The target was a DUF4442 domain-containing protein from Opitutae: MKATDLALNRALGILDAPAGADHLLEMPFTPLVQNHLGTMHAAAQFALAEAASAECLQRHFGATLGPVFAVMRGVEVGYRRPATGDLLAYGQPDASTLTGLIDTLRHRGRTKAVILIDLKDRTGTLTFHGQFEWFISLAPPTPP

The starting antibody Fv, numbered sequentially along each chain, was: VH: EVTLKESGPALVKPTQTLTLTCTFSGFPLNKDGTAVGWIRQPPGKALEWLANIYYDDKKDYNPSLKNRLTISKDTSKNQVVLTMTNMDPVDTATYYCARDYYGLLDVWGQGTMVTVSS VL: DIQMTQSPSSLSASVGDRVTITCLASEDISGFLAWYQQKPGKAPKLLIYAAGTLYSGVPSRFSGSGSGTDYTLTISSLQPEDFATYYCQQDFTDSLTFGGGTKVEIK

The two are predicted to dock like this:
Amino acid sequence: MKATDLALNRALGILDAPAGADHLLEMPFTPLVQNHLGTMHAAAQFALAEAASAECLQRHFGATLGPVFAVMRGVEVGYRRPATGDLLAYGQPDASTLTGLIDTLRHRGRTKAVILIDLKDRTGTLTFHGQFEWFISLAPPTPP
Amino acid sequence: EVTLKESGPALVKPTQTLTLTCTFSGFPLNKDGTAVGWIRQPPGKALEWLANIYYDDKKDYNPSLKNRLTISKDTSKNQVVLTMTNMDPVDTATYYCARDYYGLLDVWGQGTMVTVSS
Amino acid sequence: DIQMTQSPSSLSASVGDRVTITCLASEDISGFLAWYQQKPGKAPKLLIYAAGTLYSGVPSRFSGSGSGTDYTLTISSLQPEDFATYYCQQDFTDSLTFGGGTKVEIK
């Protein structure tokens, strides 16, 4: 399932990045996502980052994973500069996830994956940094 | 029918190397998620996992014992071999091999008792 | 390493009693917990995997529950063949660890 297919994400205006872009997703700076101060609401930033973490996981591993159960287990987030315009979501797996996730799934049927997300405005200003921990499991294999 | 059977010496002297063989049948060691593992149990004490070897020769060791353990397999003989160096009386235990299927130890051997004594 | 703490270490019960055994993991293991039964002189037998799924052939009086770090094995009506030692085991990581065991004895 693509992140942009989810009803909440569509309602918030979360978009796919243009083809060839370095980022994964975007959130236009619309009135819907603004707080009373005219900056992007902290909850909207989180929703964009969470969606991007799922998109990152899908892009890096989706073709190999097949049917899996994936649930977010934990997050660490920090809000940086105020968000005063459109936000772009950049993401990548941490080093151990990038190199080890598929192998661990083949042997153990389950693993954790850590996705690092930065939100930046169009000038490159960092507004949000997050670490998203996902738990990934194959469908429970019935012992033979 | 899946079976596993442990074999090796019943008595080992301190500092010697223990070698145990697990002979298995009824399943191929050639599929994702399939391994043979070793677990020990000192008399009256809890189970302790030692090592796994997977179909593709990936090996996992108990970190507290990793410097003393070597696991290997010979798939043509349906055998897995565990070697443990520098044996000590505290290593006295029943040693089991088991099929590890995606982390589930679903079939166990009957176990073999190993006593470490001078 | 993830440490598994079982309680109680032993208990006495009568046939027909409801028995509850707990297992605490030192960190979240996301339901990847198995339970084993071991009778004296025998190898352990798998009872439950994925916290609550019964292994093939296990009687329905056995049940498992829990999430995160806290897990429970319940025997709804203890039978004579259930007097044994029970172990939990996490299979969340590459380094499998067992609880200390719970011995269930006849009263």
């Amino acid at each position: 399932m693509k992140a942009t297919d989810l009803a909440l994400n569509r309602a918030l205006g979360i978009l796919d990045a243009p083809a060839g872009a370095d980022h994964l997703l975007e959130m236009p700076f619309t009135p819907l996502v603004q707080n009373h101060l005219g900056t992007m609401h902290a909850a909207a930033q989180f929703a964009l980052a969470e969606a991007a973490s799922a998109e990152c996981l899908q892009r890096h591993f989706g073709a190999t994973l097949g049917p899996v159960f994936a649930v977010m287990r934990g997050v660490e987030v920090g809000y940086r500069r105020p968000a005063t315009g459109d936000l772009l979501a950049y993401g990548q797996p941490d080093a151990s996830t990038l190199t080890g996730l598929i192998d661990t799934l083949r042997h153990r049927g389950r693993t954790k994956a850590v996705i690092l997300i930065d939100l930046k405005d169009r000038t490159g200003t960092l507004t949000f940094h997050g670490q998203f921990e996902w738990f990934i499991s194959l469908a429970p294999p019935t012992p033979p | 029918e899946v079976t596993l059977k442990e074999s090796g010496p019943a008595l080992v002297k301190p500092t010697q190397t223990l070698t145990l063989t697990c002979t298995f049948s009824g399943f191929p060691l050639n599929k994702d998620g399939t391994a043979v593992g070793w677990i020990r149990q000192p008399p009256g004490k809890a189970l302790e996992w030692l090592a796994n070897i997977y179909y593709d020769d990936k090996k996992d060791y108990n970190p507290s014992l990793k410097n003393r353990l070597t696991i290997s397999k010979d798939t043509s003989k349906n055998q897995v071999v565990l070697t443990m160096t520098n044996m000590d009386p505290v290593d006295t235990a029943t040693y089991y091999c088991a099929r590890d299927y995606y982390g589930l130890l679903d079939v166990w051997g009957q176990g073999t008792m190993v006593t470490v004594s001078s | 390493d993830i440490q598994m703490t079982q309680s109680p270490s032993s208990l006495s019960a009568s046939v027909g009693d409801r028995v509850t055994i707990t297992c605490l993991a030192s960190e979240d293991i996301s339901g990847f917990l198995a339970w084993y039964q071991q009778k004296p002189g025998k190898a352990p037998k798998l009872l439950i995997y994925a916290a609550g799924t019964l292994y093939s052939g296990v009687p329905s009086r056995f049940s498992g529950s829990g999430s995160g770090t806290d897990y429970t094995l319940t025997i709804s009506s203890l039978q004579p063949e259930d007097f044994a030692t029970y172990y939990c085991q996490q299979d969340f990581t590459d380094s499998l660890t067992f609880g200390g065991g719970t011995k269930v004895e006849i009263k």

All structures and binding effects described here came from computation, not from measurement.

With heavy-chain N52->Y and Y54->W in CDR-H2, the predicted hold on the target stayed about the same. Position 52 only grazed target R108 with either side chain. W54 still lay against target H107 and exchanged the tyrosine's hydrogen bond to target R108 for packing, suggesting that another large aromatic could serve here. The starting design was kept.

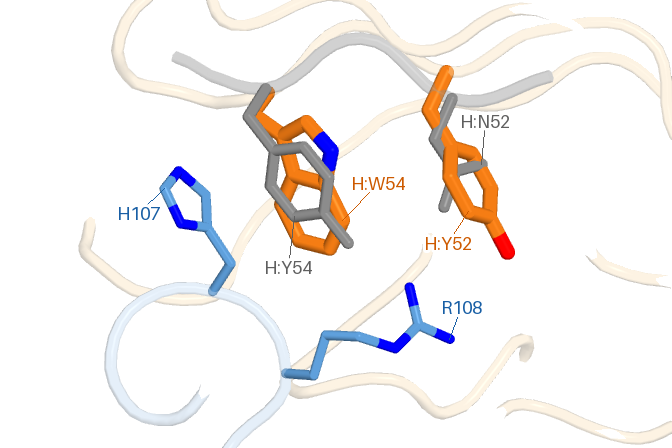
Heavy-chain Y54->W and N52->Y beside target H107 and R108, with old side chains in gray, new ones in orange and target residues in blue. Throughout, dashed lines are the polar contacts of just the one model drawn; a bond that most other predictions lack is treated as absent in the text.

The variant carrying heavy-chain D56->N and light-chain F32->H was predicted to associate far less readily than the starting design. D56 had hydrogen-bonded to target H107, while F32 had rested on target R110 and F135. The variant could not be placed reliably on the target, and either mutation could have been responsible.

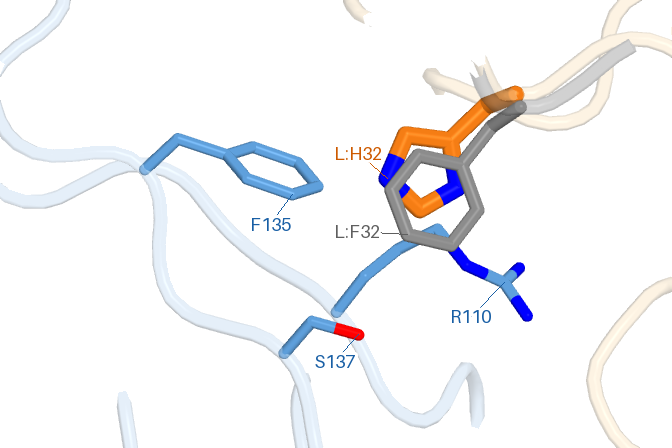
Light-chain F32->H, laid onto the earlier pose, with target R110, F135 and S137.

Under heavy-chain G33->E and Y54->N, modelled binding was far worse. The backbone of G33 had hydrogen-bonded to that of target R106, and Y54 had engaged target H107 and R108. No dependable pose emerged, so crowding by glutamate and loss of the aromatic ring remained only possible causes.

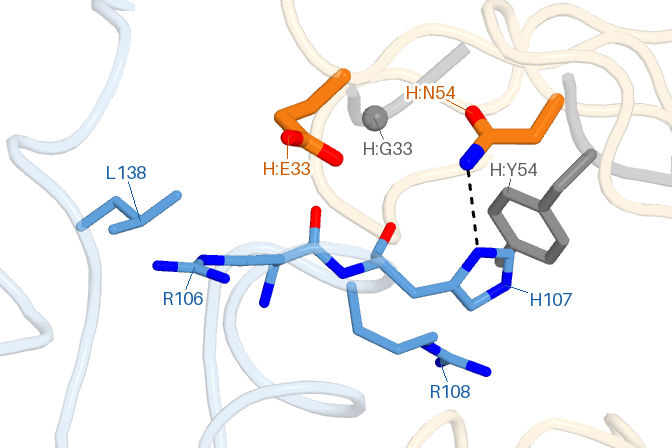
Heavy-chain G33->E and Y54->N with target R106, H107, R108 and L138.

Heavy-chain G33->A alone was predicted to stabilize the complex and was carried forward. This CDR-H1 residue kept its backbone hydrogen bond to target R106. Elsewhere, heavy-chain Y55 met target H107, heavy-chain G103 formed a backbone hydrogen bond with target R108, and light-chain S30 hydrogen-bonded to target K112, although heavy-chain Y102 left R108. Alanine is less flexible than glycine and may have steadied the loop while adding little bulk.

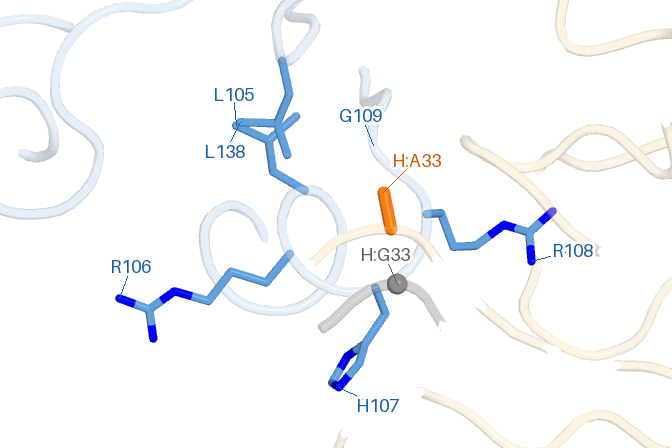
Heavy-chain G33->A with target L105 through G109 and L138.

The variant with heavy-chain G26->R and light-chain S30->R was expected to bind far less tightly than the best design so far. G26 had made no lasting contact, whereas S30 had hydrogen-bonded to target K112. An arginine beside that lysine could bring both crowding and charge repulsion, but there was no reliable structure to confirm this.

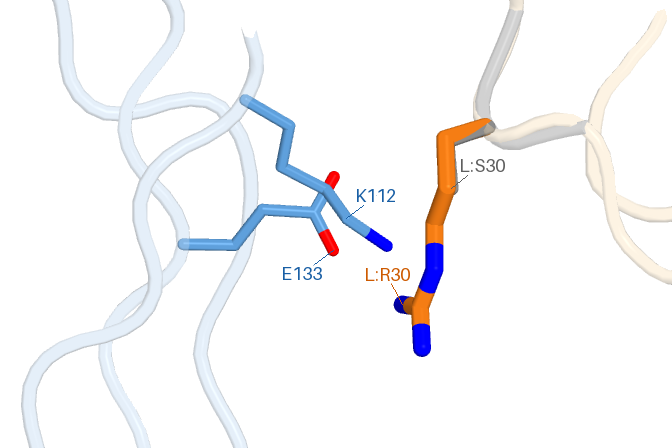
Light-chain S30->R, laid onto the earlier pose, with target K112 and E133.

For heavy-chain A33->G and K58->D, the calculation gave severely impaired binding and no trustworthy pose. The first mutation undid the favorable alanine, and the second removed a long CDR-H2 side chain that had lain against target H107. Aspartate may also have been repelled by target D103 on the same helix.

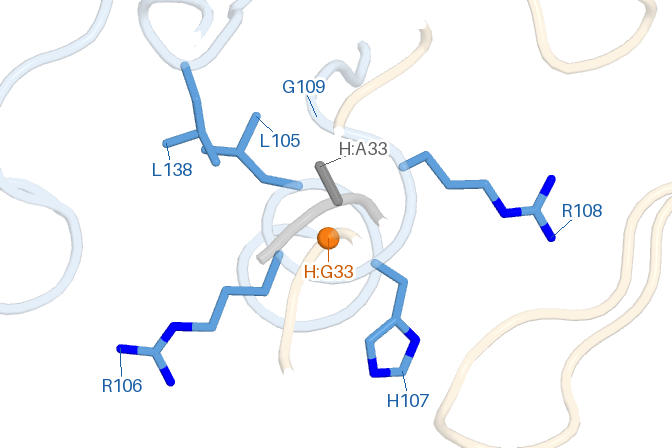
Heavy-chain A33->G with target L105 through G109 and L138.

With heavy-chain D100->M and light-chain D94->A present, the binder's hold was predicted to tighten, and both were retained. D100 in CDR-H3 had formed a salt bridge with target R108, yet M100 made no persistent target contact. Light-chain position 94 only brushed R108 before and after, while light-chain F92 gained a backbone hydrogen bond to it. These contacts did not readily explain the gain, but the salt bridge appeared dispensable in this pairing.

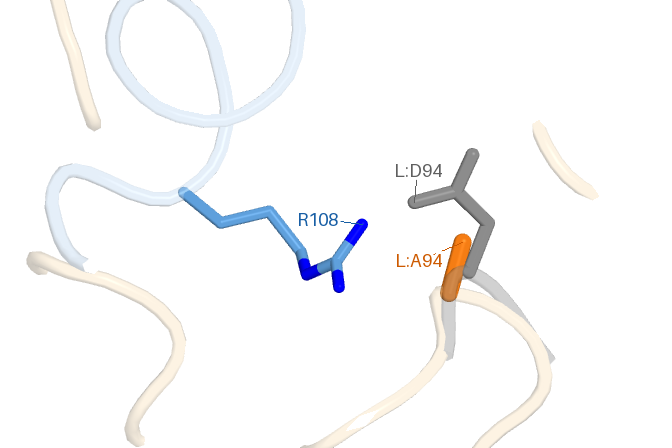
Light-chain D94->A beside target R108.

The light-chain F32->N and T93->Q variant was computed to associate far less readily than the best design so far. F32 in CDR-L1 had covered target R110, T111 and F135, whereas asparagine offered only a hydrogen bond to R110. Light-chain F92 also lost its packing against target K112. Position 93 stayed marginal to target R108, making loss of the ring the likelier cause.

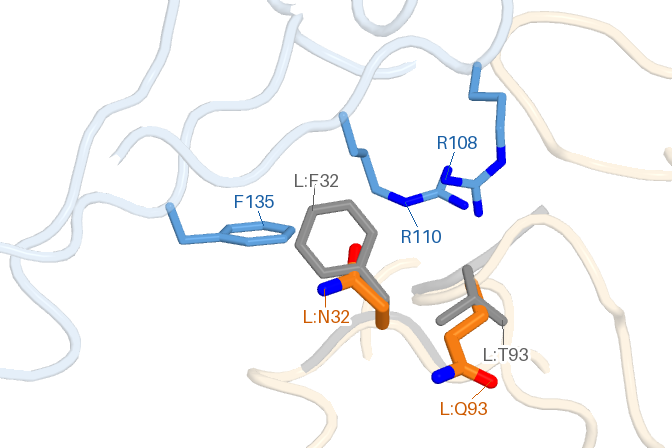
Light-chain F32->N and T93->Q with target R108, R110 and F135, the old binder laid onto the new pose.

Under heavy-chain A33->N and K58->T, predicted binding was far worse. N33 preserved the backbone bond to target R106, and T58 still touched target H107, so the direct contacts explained little. Elsewhere, heavy-chain Y102 and L104 left target G109 and R110, respectively, and light-chain S30 lost its hydrogen bond to target K112. Either mutation might have altered how the binder was seated.

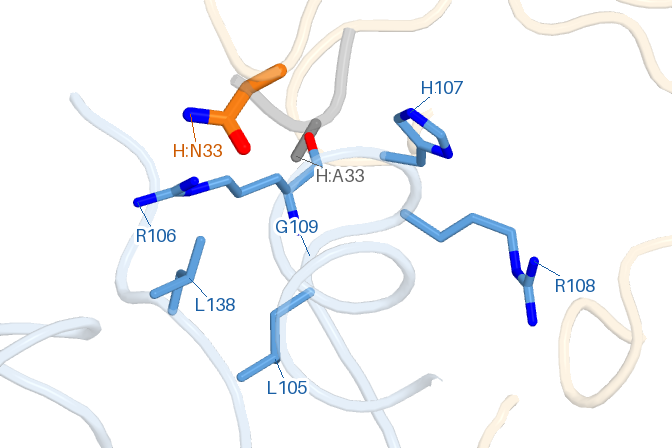
Heavy-chain A33->N with target L105 through G109 and L138.

Heavy-chain G103->L in CDR-H3 destabilized the modelled complex. Leucine packed against target R108 and R110, but the glycine's backbone hydrogen bond to R108 disappeared and the binder shifted. Heavy-chain K58 gained a salt bridge with target D103, while the hydrogen bonds from heavy-chain A33 to target R106 and from light-chain S30 to target K112 were lost. The close backbone approach allowed by glycine seemed to matter more than added hydrophobic surface.

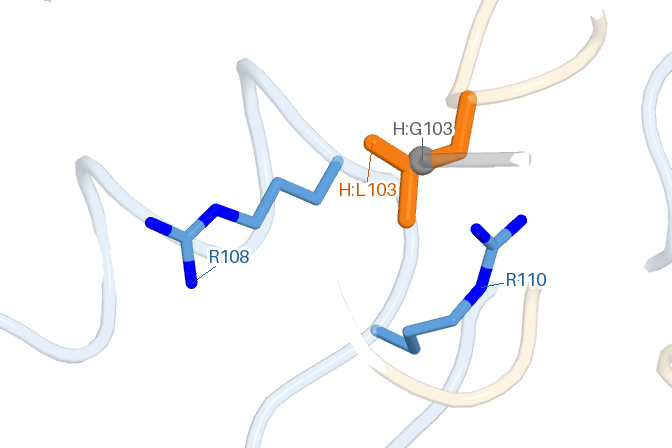
Heavy-chain G103->L with target R108 and R110.

The heavy-chain Y54->H and L104->E variant was predicted to bind far less tightly than the best design so far. H54 remained against target H107, and E104 kept the leucine's contact with target R110 while adding a salt bridge, so these contacts did not account for the decline. The cost of stripping water from glutamate, or the smaller ring at position 54, may have outweighed the new charge pair.

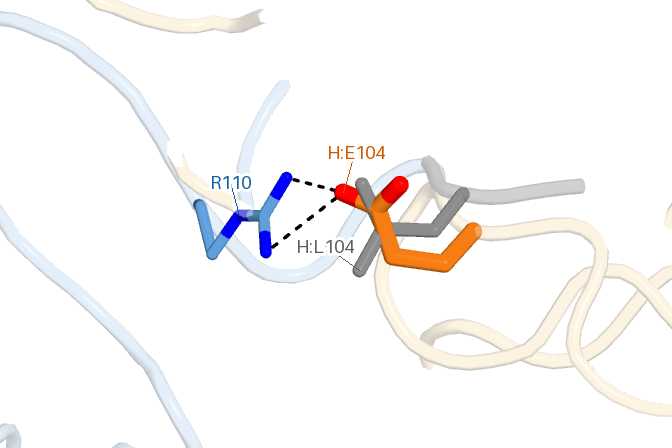
Heavy-chain L104->E beside target R110.

For heavy-chain A33->Q, the prediction was impaired binding. Glutamine retained the backbone bond to target R106 and added packing against target R106 and L138. However, light-chain S30 disengaged from target K112, and heavy-chain Y102 from target G109. Similar losses had accompanied asparagine here, suggesting that side chains larger than alanine disturbed the wider interface.

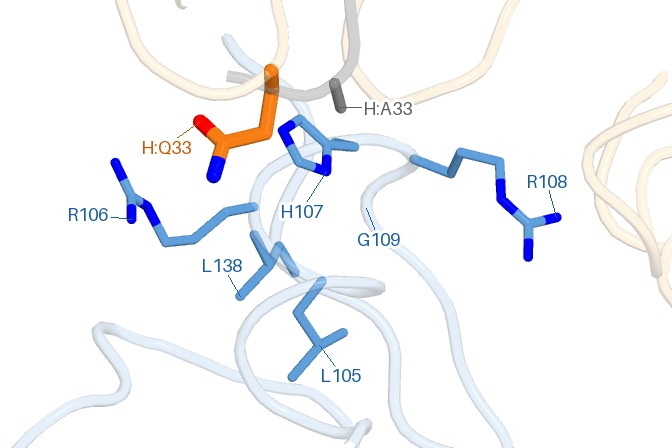
Heavy-chain A33->Q with target L105 through G109 and L138.

With heavy-chain D32->I and A35->G in CDR-H1, the computed hold on the target tightened, and both mutations were carried forward. D32 had scarcely reached target R106 and L138, whereas isoleucine settled against both. Heavy-chain Y54 gained packing against target R108, and heavy-chain Y101 engaged target P140 and the backbone of T142, although other CDR-H3 contacts lapsed. Position 35 had no sustained target contact in either form. Nonpolar packing at position 32 was the simpler explanation, but an indirect contribution from G35 could not be excluded.

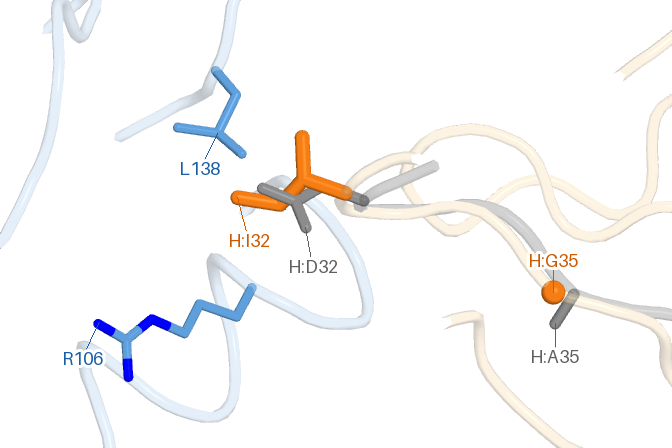
Heavy-chain D32->I and A35->G with target R106 and L138.

The heavy-chain Y54->L and K58->Y variant was expected to associate far less readily than the best design so far. Y54 had lain against target H107 and R108, and K58 against target D103 and H107. No credible pose was obtained, perhaps because the new side chains no longer matched the shape and charge of this helix.

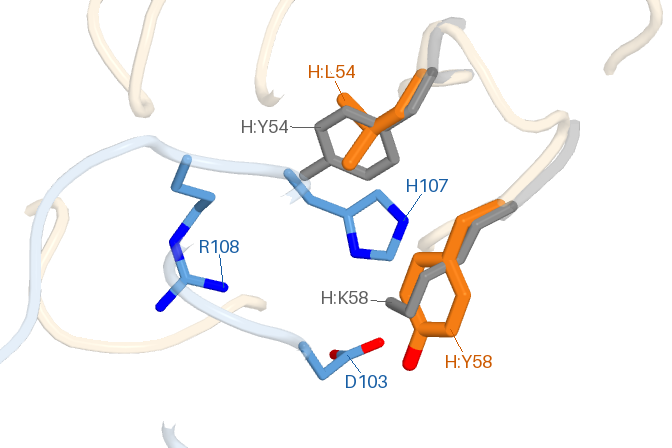
Heavy-chain K58->Y and Y54->L, laid onto the earlier pose, with target D103, H107 and R108.

Under light-chain Y49->L and D91->I, modelled binding was far worse. Framework residue Y49 had rested against target P144, a contact that leucine did not sustain. In CDR-L3, isoleucine gave up the salt bridge from D91 to target R110 and only skimmed target R108. Heavy-chain Y101 also released target T142. Loss of the aromatic contact with proline, the charge pair or both probably caused the decline.

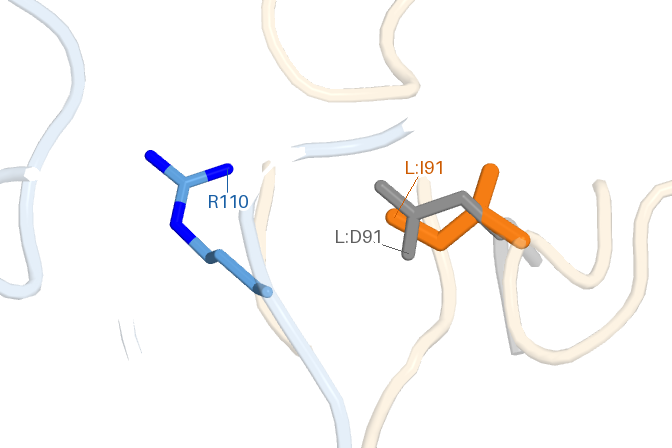
Light-chain D91->I beside target R110.

The best design overall combined heavy-chain D32->I, G33->A, A35->G and D100->M with light-chain D94->A. It was predicted to bind far better than the start, with a confidently modelled interface, and its sequence was: VH: EVTLKESGPALVKPTQTLTLTCTFSGFPLNKIATGVGWIRQPPGKALEWLANIYYDDKKDYNPSLKNRLTISKDTSKNQVVLTMTNMDPVDTATYYCARMYYGLLDVWGQGTMVTVSS VL: DIQMTQSPSSLSASVGDRVTITCLASEDISGFLAWYQQKPGKAPKLLIYAAGTLYSGVPSRFSGSGSGTDYTLTISSLQPEDFATYYCQQDFTASLTFGGGTKVEIK

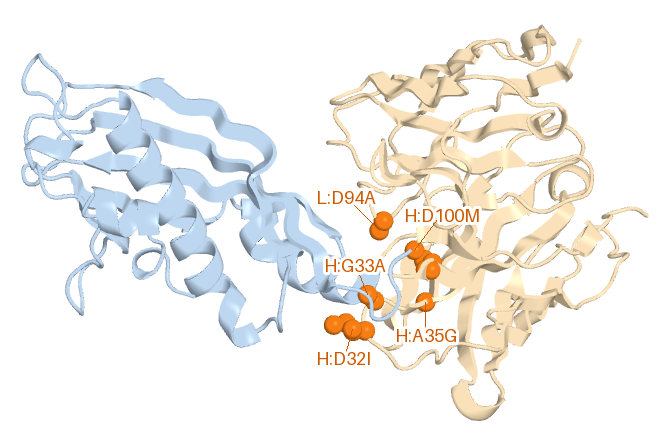
The whole final complex, with the target in pale blue, the binder in pale orange and side chains that differ from the start as orange spheres.

The predictions favored a binder whose heavy chain fitted closely around the target helix ending in R106, H107 and R108. Single mutations gave the clearest evidence, at positions that bonded backbone to backbone: alanine was preferred to glycine or glutamine at heavy-chain 33, and glycine to leucine at heavy-chain 103. The other preferences came from paired mutations and were less certain. On the heavy chain, they pointed to a nonpolar residue at 32 against target R106 and L138, and to a large aromatic at 54, aspartate at 56 and lysine at 58 around target H107.

Along the target's strands, the favored light chain had phenylalanine at 32 over target R110 and F135, a small hydrogen-bonding residue at 30 beside target K112, and aspartate at 91 paired with R110. Heavy-chain Y101, Y102 and L104, with light-chain Y49 and Y55, covered the target's proline-rich tail from P140 to P144.

The predictions argued against bulk at the close backbone contacts and against shrinking the interface aromatics. They also gave no general reward for acidic residues on this arginine-rich surface, since one variant improved while losing a salt bridge and another fell sharply while gaining one.